Minibinder variants against a PadR domain protein

The target is the transcription regulator PadR N-terminal domain-containing protein from Actinomycetes.

Target sequence: MTDDISRWPLPWVRALLEPAILGVLSSGPGHGYAVAASLEAAGLGRLKGGSLYPVLARLEERGDVTTTWTPGESGPGRRSYTLTEQGRARLADDLAALRDLQATLVRLATKGER

Starting binder sequence: NELEATLREIAAFLPDFLFFLDWVINPEEYEEEEGADEEEIEANRKLREKMMREFTRQARENIKRYKELKRQQ

The two are predicted to dock like this:
């Protein structure tokens, strides 16, 4: 999956890859290489195409992401991945669930403490 | 100008294509690293084939446009 140092444990990055990709695309359409670069810049490690494209395909199959053509200045455009309205709703739901999960873990860790 | 814009599009296209081609050339490396089962391996093979057709079409169009503009220069 990654050859680079991630800020987070690898199992966490793997488990959260879908919302991470949706998060990247919420700022605008992106190409595969650019999505991987954005994840690396956020500290999630350098994701390779063999790890990224299968996830993008699953997101597209579910309707969270679609492929569109970004028009070129004087040539054929390039294929971009674009977040759909369903994908935006899914991202919002995922972020809310992660906030609740974090709060649950904190409660477990502080339950015997006053 | 048109040639300069076409060269910028080619430069933007190449990193995406090379990023994809690394997967095509070494699919076992990713399958081994990710622990993929047979169903996932087959789905990924089909995905690579589909994406290869799409990238090849884009490459042909870029090459065609570059040649046209070079001939006009």
């Amino acid at each position: 999956m990654t050859d680079d140092i991630s800020r987070w444990p690898l199992p966490w990055v793997r488990a959260l890859l879908e919302p991470a990709i949706l998060g990247v695309l919420s700022s605008g359409p992106g190409h595969g290489y650019a999505v991987a670069a954005s994840l690396e810049a956020a500290g999630l490690g350098r994701l390779k195409g063999g790890s990224l494209y299968p996830v993008l395909a699953r997101l597209e199959e579910r309707g969270d992401v679609t492929t569109t053509w970004t028009p070129g200045e004087s040539g054929p455009g390039r294929r971009s991945y674009t977040l759909t309205e369903q994908g935006r709703a899914r991202l919002a739901d995922d972020l809310a669930a992660l906030r609740d999960l974090q709060a649950t873990l904190v409660r477990l860790a502080t339950k015997g403490e006053r | 100008n048109e040639l300069e814009a076409t060269l910028r599009e080619i430069a933007a296209f190449l990193p995406d294509f090379l990023f994809f081609l690394d997967w095509v050339i070494n699919p076992e490396e990713y399958e081994e690293e990710e622990g993929a089962d047979e169903e996932e391996i087959e789905a990924n093979r089909k995905l690579r084939e589909k994406m290869m057709r799409e990238f090849t079409r884009q490459a042909r169009e870029n090459i065609k446009r570059y040649k046209e503009l070079k001939r006009q220069q």

All structures and binding effects described here are computed predictions, not measurements.

Variant 1. The replacements are E2S, R8Q and D16S, all in binder helix 1. Beforehand, the E2 backbone hydrogen-bonds to target S74, R8 forms a salt bridge with target E73, and D16 touches target H31 and hydrogen-bonds to the backbone of target Y33. The predicted affinity trails far behind that of the starting design, which remains the running best. No reliable bound arrangement emerges. Removing charged partners for the target may be responsible, though no replacement is isolated.

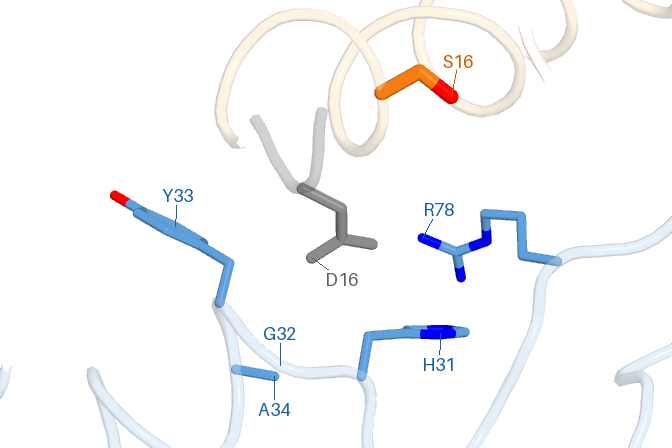
D16S overlaid on the earlier pose near target H31, Y33 and R78, with the old side chain gray, the new one orange and target residues blue. Here and below, any dashes link polar atoms that lie close in one sampled model; some don't hold up in repeat predictions, and the text doesn't count them.

Variant 2. E29R reverses a helix 2 charge that grazes target K48, and F55H changes a helix 3 residue with no lasting target contact. The pair appears highly detrimental to predicted binding and is dropped. The binder cannot be placed with confidence. Arginine may repel target K48, or histidine may weaken the binder's own packing.

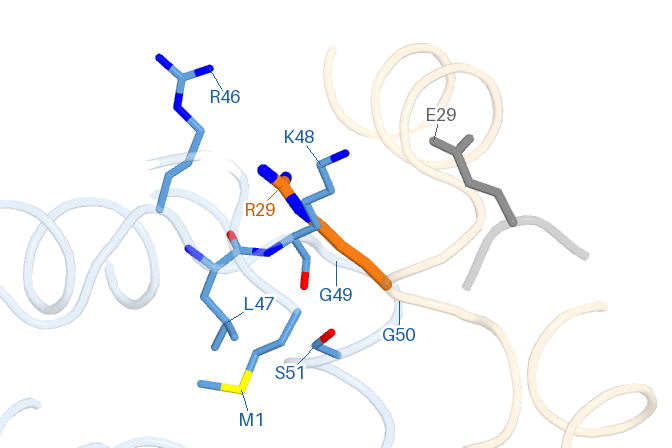
E29R overlaid on the earlier pose near target M1 and R46 through S51.

Variant 3. This variant combines A12L in helix 1 with E61K and R65Y in helix 3. A12 touches target R78 and hydrogen-bonds to it through its own backbone, E61 rests against target P76, and R65 hydrogen-bonds to the target S74 backbone. The variant is predicted to bind more strongly than the running best, and all three replacements carry forward. L12 keeps both interactions, K61 only brushes target E73, and Y65 lies against target G75 and P76. Binder F13 and F55 also reach target W69. An aromatic ring plausibly suits the glycine-proline loop, but the credit cannot be divided.

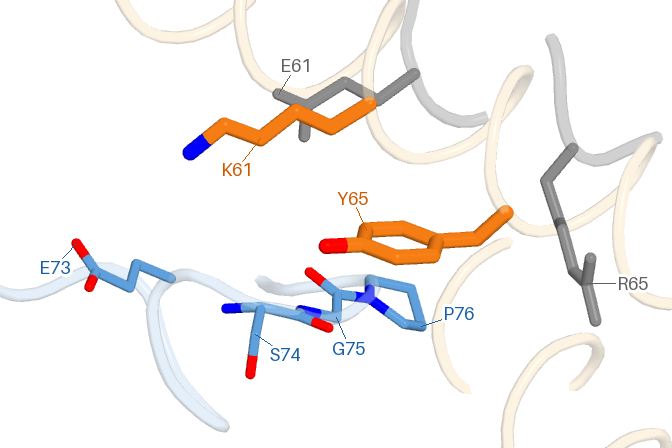
R65Y and E61K beside target E73 through P76.

Variant 4. N1S and P27A change residues without steady target contacts, while N44Y changes a helix 3 residue touching target P54. Flag on this set: predicted affinity loss, so the running best stays. Y44 still touches target P54, and the other two gain no partners. The contacts do not explain the loss.

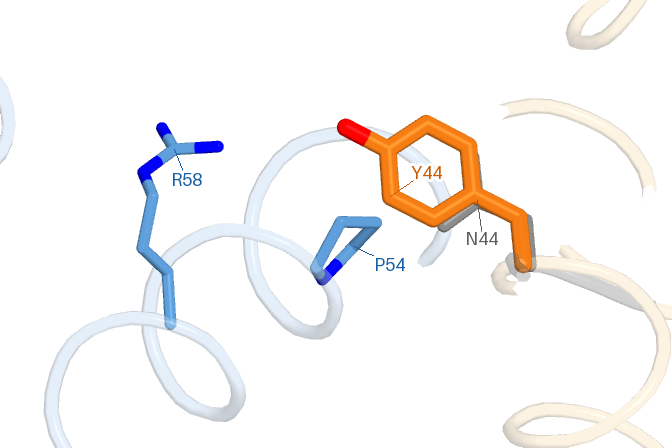
N44Y near target P54 and R58.

Variant 5. P15N and I25E both fall in helix 1, where P15 leans on target Y33 and I25 has no steady target partner. The way I see it, the pair is a gain for predicted binding, and both carry forward. N15 still meets target Y33, and E25 adds no contact. Removing a proline may let the helix form more regularly, although I25E could also contribute.

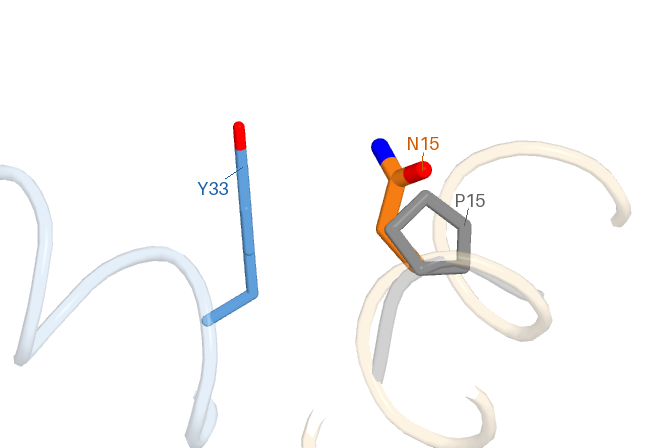
P15N beside target Y33.

Variant 6. The replacements are L12S, F13L, N15I and E34Q. L12, F13 and N15 sit against target R78, W69 and Y33 respectively, and E34 in helix 2 hydrogen-bonds to target S51. The computed affinity trails that of the running best, and nothing is kept. S12 hydrogen-bonds to target R78, I15 stays on target Y33, and Q34 bonds to the target G50 backbone. L13 loses target W69, so the new polar contacts may not repay the missing aromatic packing.

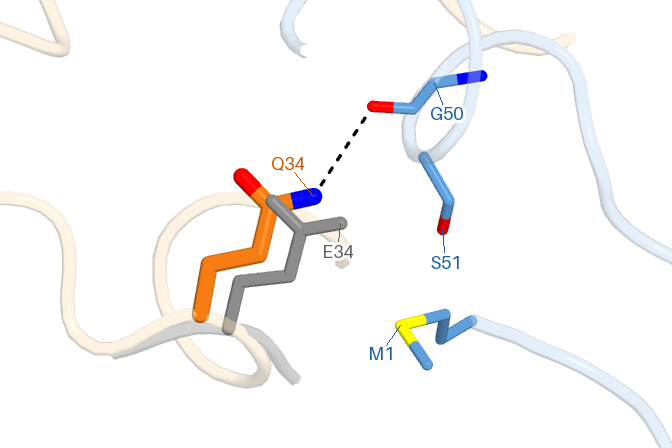
E34Q near target M1, G50 and S51.

Variant 7. F19L, E33P and F55E alter one residue in each helix. F19 nestles among target G32, Y33, A36, L47, K48, G49, L52 and Y53. E33 touches target M1 and bonds to its backbone, while F55 lies against target W69 and R79. The set appears severely detrimental to modelled binding and is discarded. No dependable complex results. Plausible causes are an underfilled pocket, a helix disrupted by proline, and a charge where a ring had packed.

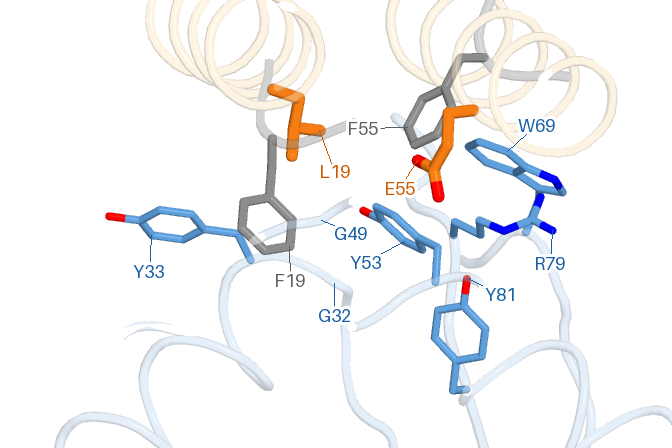
F19L and F55E overlaid on the earlier pose near target Y33, Y53, W69 and R79.

Variant 8. E31D, N44Y, T56I and R57E come together. Of the old residues, only N44 steadily touches the target, at P54. Binding is predicted to be stronger than for the running best, and all four carry forward. Y44 keeps target P54 and adds a hydrogen bond to target R58, while the other three remain unengaged. Binder D22 gains bonds to the backbone of target G49 and G50. These bonds may explain the gain, but N44Y also occurs in losing variant 4, so any benefit seems to depend on context.

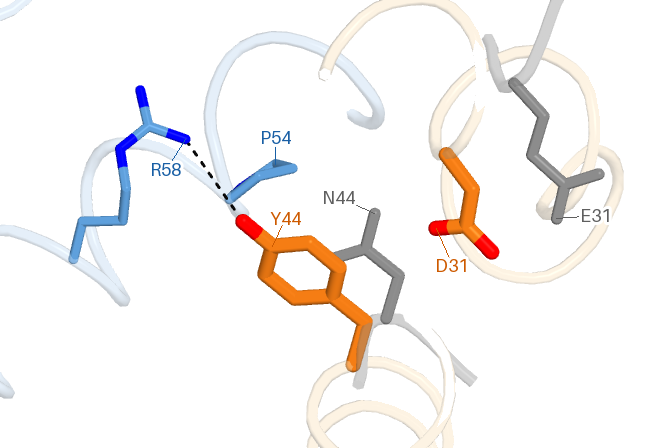
N44Y and E31D, with target P54 and R58.

Variant 9. I63L and K67L change helix 3 residues that have no persistent target contact. Flag on this pair: a predicted no-op for affinity, or nearly so, and neither is kept. Neither leucine engages the target, which probably explains the indifference.

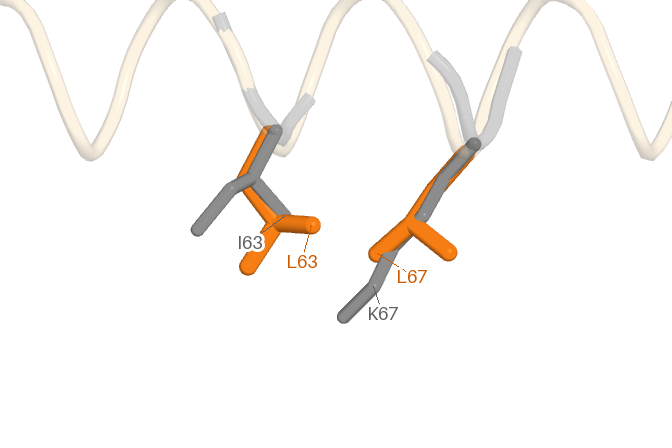
I63L and K67L, with no target residue close enough to draw.

Variant 10. The replacements are L12F, E34G and A59G. L12 touches target R78, E34 now meets target P54 and forms a salt bridge with target R58, and A59 has no steady target partner. I read the prediction as a loss for binding, so the running best stands. F12 stays against target R78, but G34 scarcely reaches target R58. The missing salt bridge is a likely cost, and two glycines may also loosen their helices.

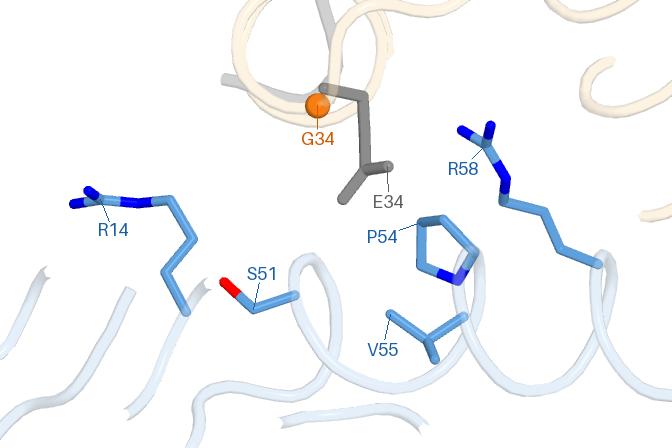
E34G near target S51, P54 and R58.

Variant 11. F19M changes the ring in the pocket between target Y33 and Y53, and Y44Q changes the partner of target P54 and R58. The expected affinity falls below that of the running best, and both are dropped. M19 misses target G32, L47 and K48. Q44 keeps target P54 but not the bond to R58, and binder E34 loses its salt bridge too. Poorer pocket filling and a weaker hold on target R58 could each matter.

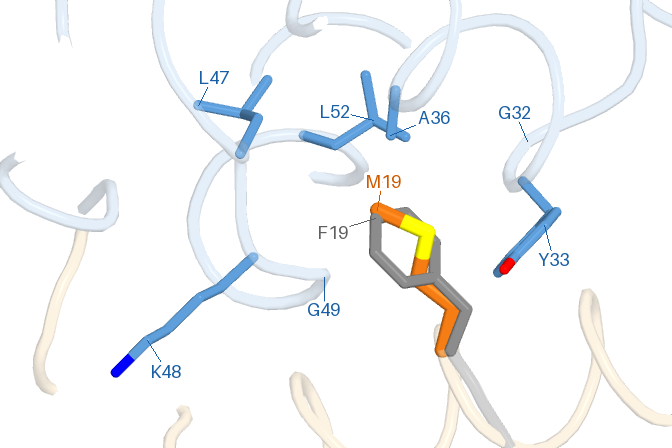
F19M among target G32, Y33, A36, L47, K48, G49 and L52.

Variant 12. This variant combines L12F, F19W, E54Q and F55K. L12 touches target R78, and F19 fills its pocket. E54 and F55 both meet target W69 and R79, with E54 forming a salt bridge to the arginine. The combination appears very damaging to predicted binding and is set aside. Its placement on the target is uncertain. Tryptophan may be too bulky, while removing an acid and adding lysine beside target R79 probably worsens the charge match.

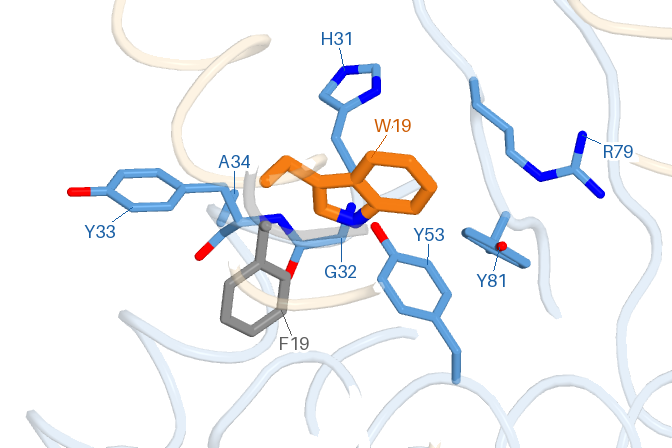
F19W overlaid on the earlier pose near target G32, Y33 and Y53.

Variant 13. F13Y alters the ring against target W69, and F19L again changes the pocket residue. The variant is modelled to bind less strongly than the running best and is not kept. Y13 retains target W69, whereas L19 reaches only target G49 and Y53. The smaller leucine is the likelier cause, consistent with the other losses involving position 19.

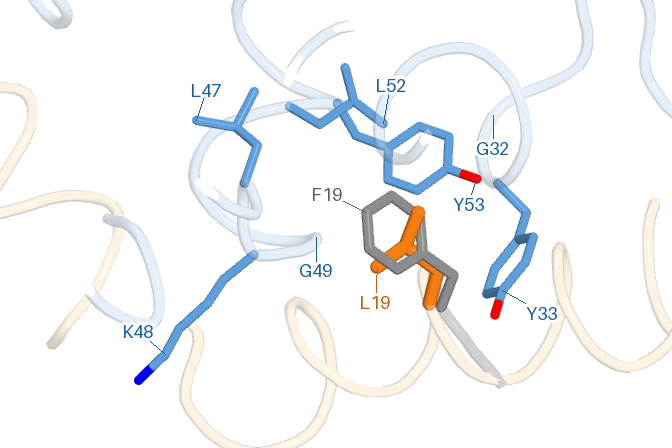
F19L among target G32, Y33, G49, L52 and Y53.

Variant 14. E9M and E33T replace two acids. E9, in helix 1, rests on target P76. E33 touches target M1, hydrogen-bonds to target S51 and uses its backbone to bond to target R14. Flag on this pair: a large predicted affinity loss, so neither carries forward. M9 touches target P76 and R78, but T33 has no stable contact, and binder I10, Y30 and E34 lose packing. Threonine may be too short to anchor helix 2, although E9M could share the blame.

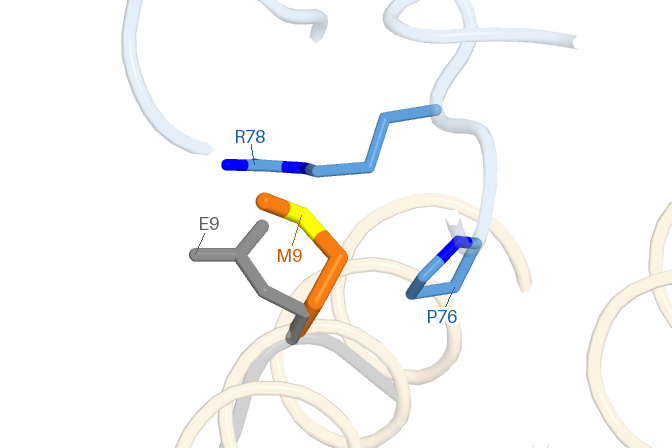
E9M beside target P76 and R78.

Variant 15. The replacements are N15F, F20I, Y44L and M51Y. N15 touches target Y33, F20 meets target Y53, Y44 engages target P54 and R58, and M51 lies against target Y53 and R79. As I see it, this is a major loss for predicted binding, and the running best stays. Y51 adds contact with target A57 and a hydrogen bond to target E60, and I20 keeps target Y53. However, F15 only skims target Y33, L44 cannot hydrogen-bond to target R58, and binder D22 and E33 lose bonds. These losses probably outweigh the additions.

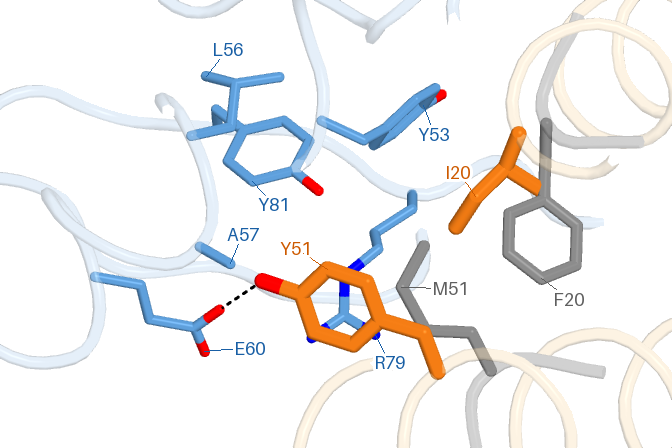
M51Y and F20I near target Y53, A57, E60 and R79.

Variant 16. A43E and Q72K change helix 3 residues without steady target contacts. Their predicted affinity trails that of the running best, and both are dropped. K72 remains unengaged, while E43 sits near target E61, suggesting repulsion between the acids. Binder E33 also loses its bond to target S51.

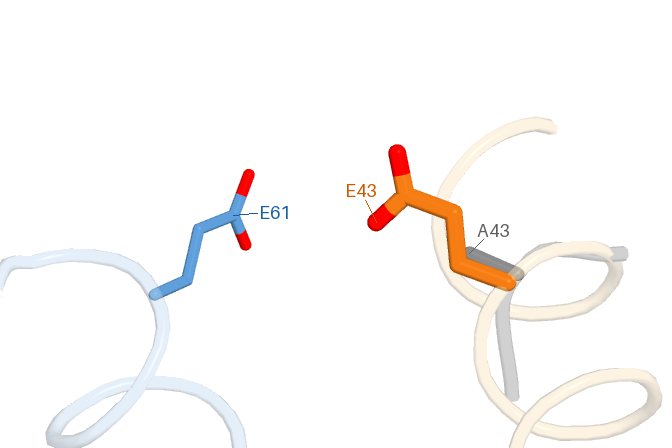
A43E near target E61.

The overall best is variant 8, predicted to bind far better than the start and with a confidently modelled interface. It carries A12L, P15N, I25E, E31D, N44Y, T56I, R57E, E61K and R65Y.

Final binder sequence: NELEATLREIALFLNDFLFFLDWVENPEEYDEEEGADEEEIEAYRKLREKMMREFIEQARKNIKYYKELKRQQ

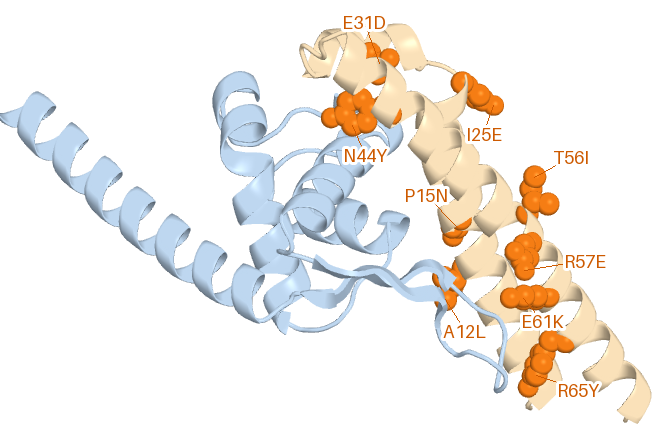
The final complex, with the target pale blue, the binder pale orange and side chains that differ from the start as orange spheres.

Because every variant combines replacements, preferences at single positions are inferences. At the center, the predictions favor phenylalanine at binder position 19, filling the pocket between target Y33 and Y53. Variants with leucine, methionine or tryptophan there all fare worse. Around it they favor aromatic and other nonpolar packing: binder F20, W23 and M51 against target Y53, binder F13 and F55 against target W69, and binder Y65 along target S74 to P76.

The favored polar contacts pair binder acids D16, E34 and E54 with target R78, R58 and R79 respectively. Binder Y44 also bonds to target R58, while binder D22 and E33 hold the target's G49 to S51 stretch. The predictions argue against shortening E33 or E34, putting polar or charged residues at position 55, adding proline or glycine within the helices, and placing like charges near target K48, E61 or R79.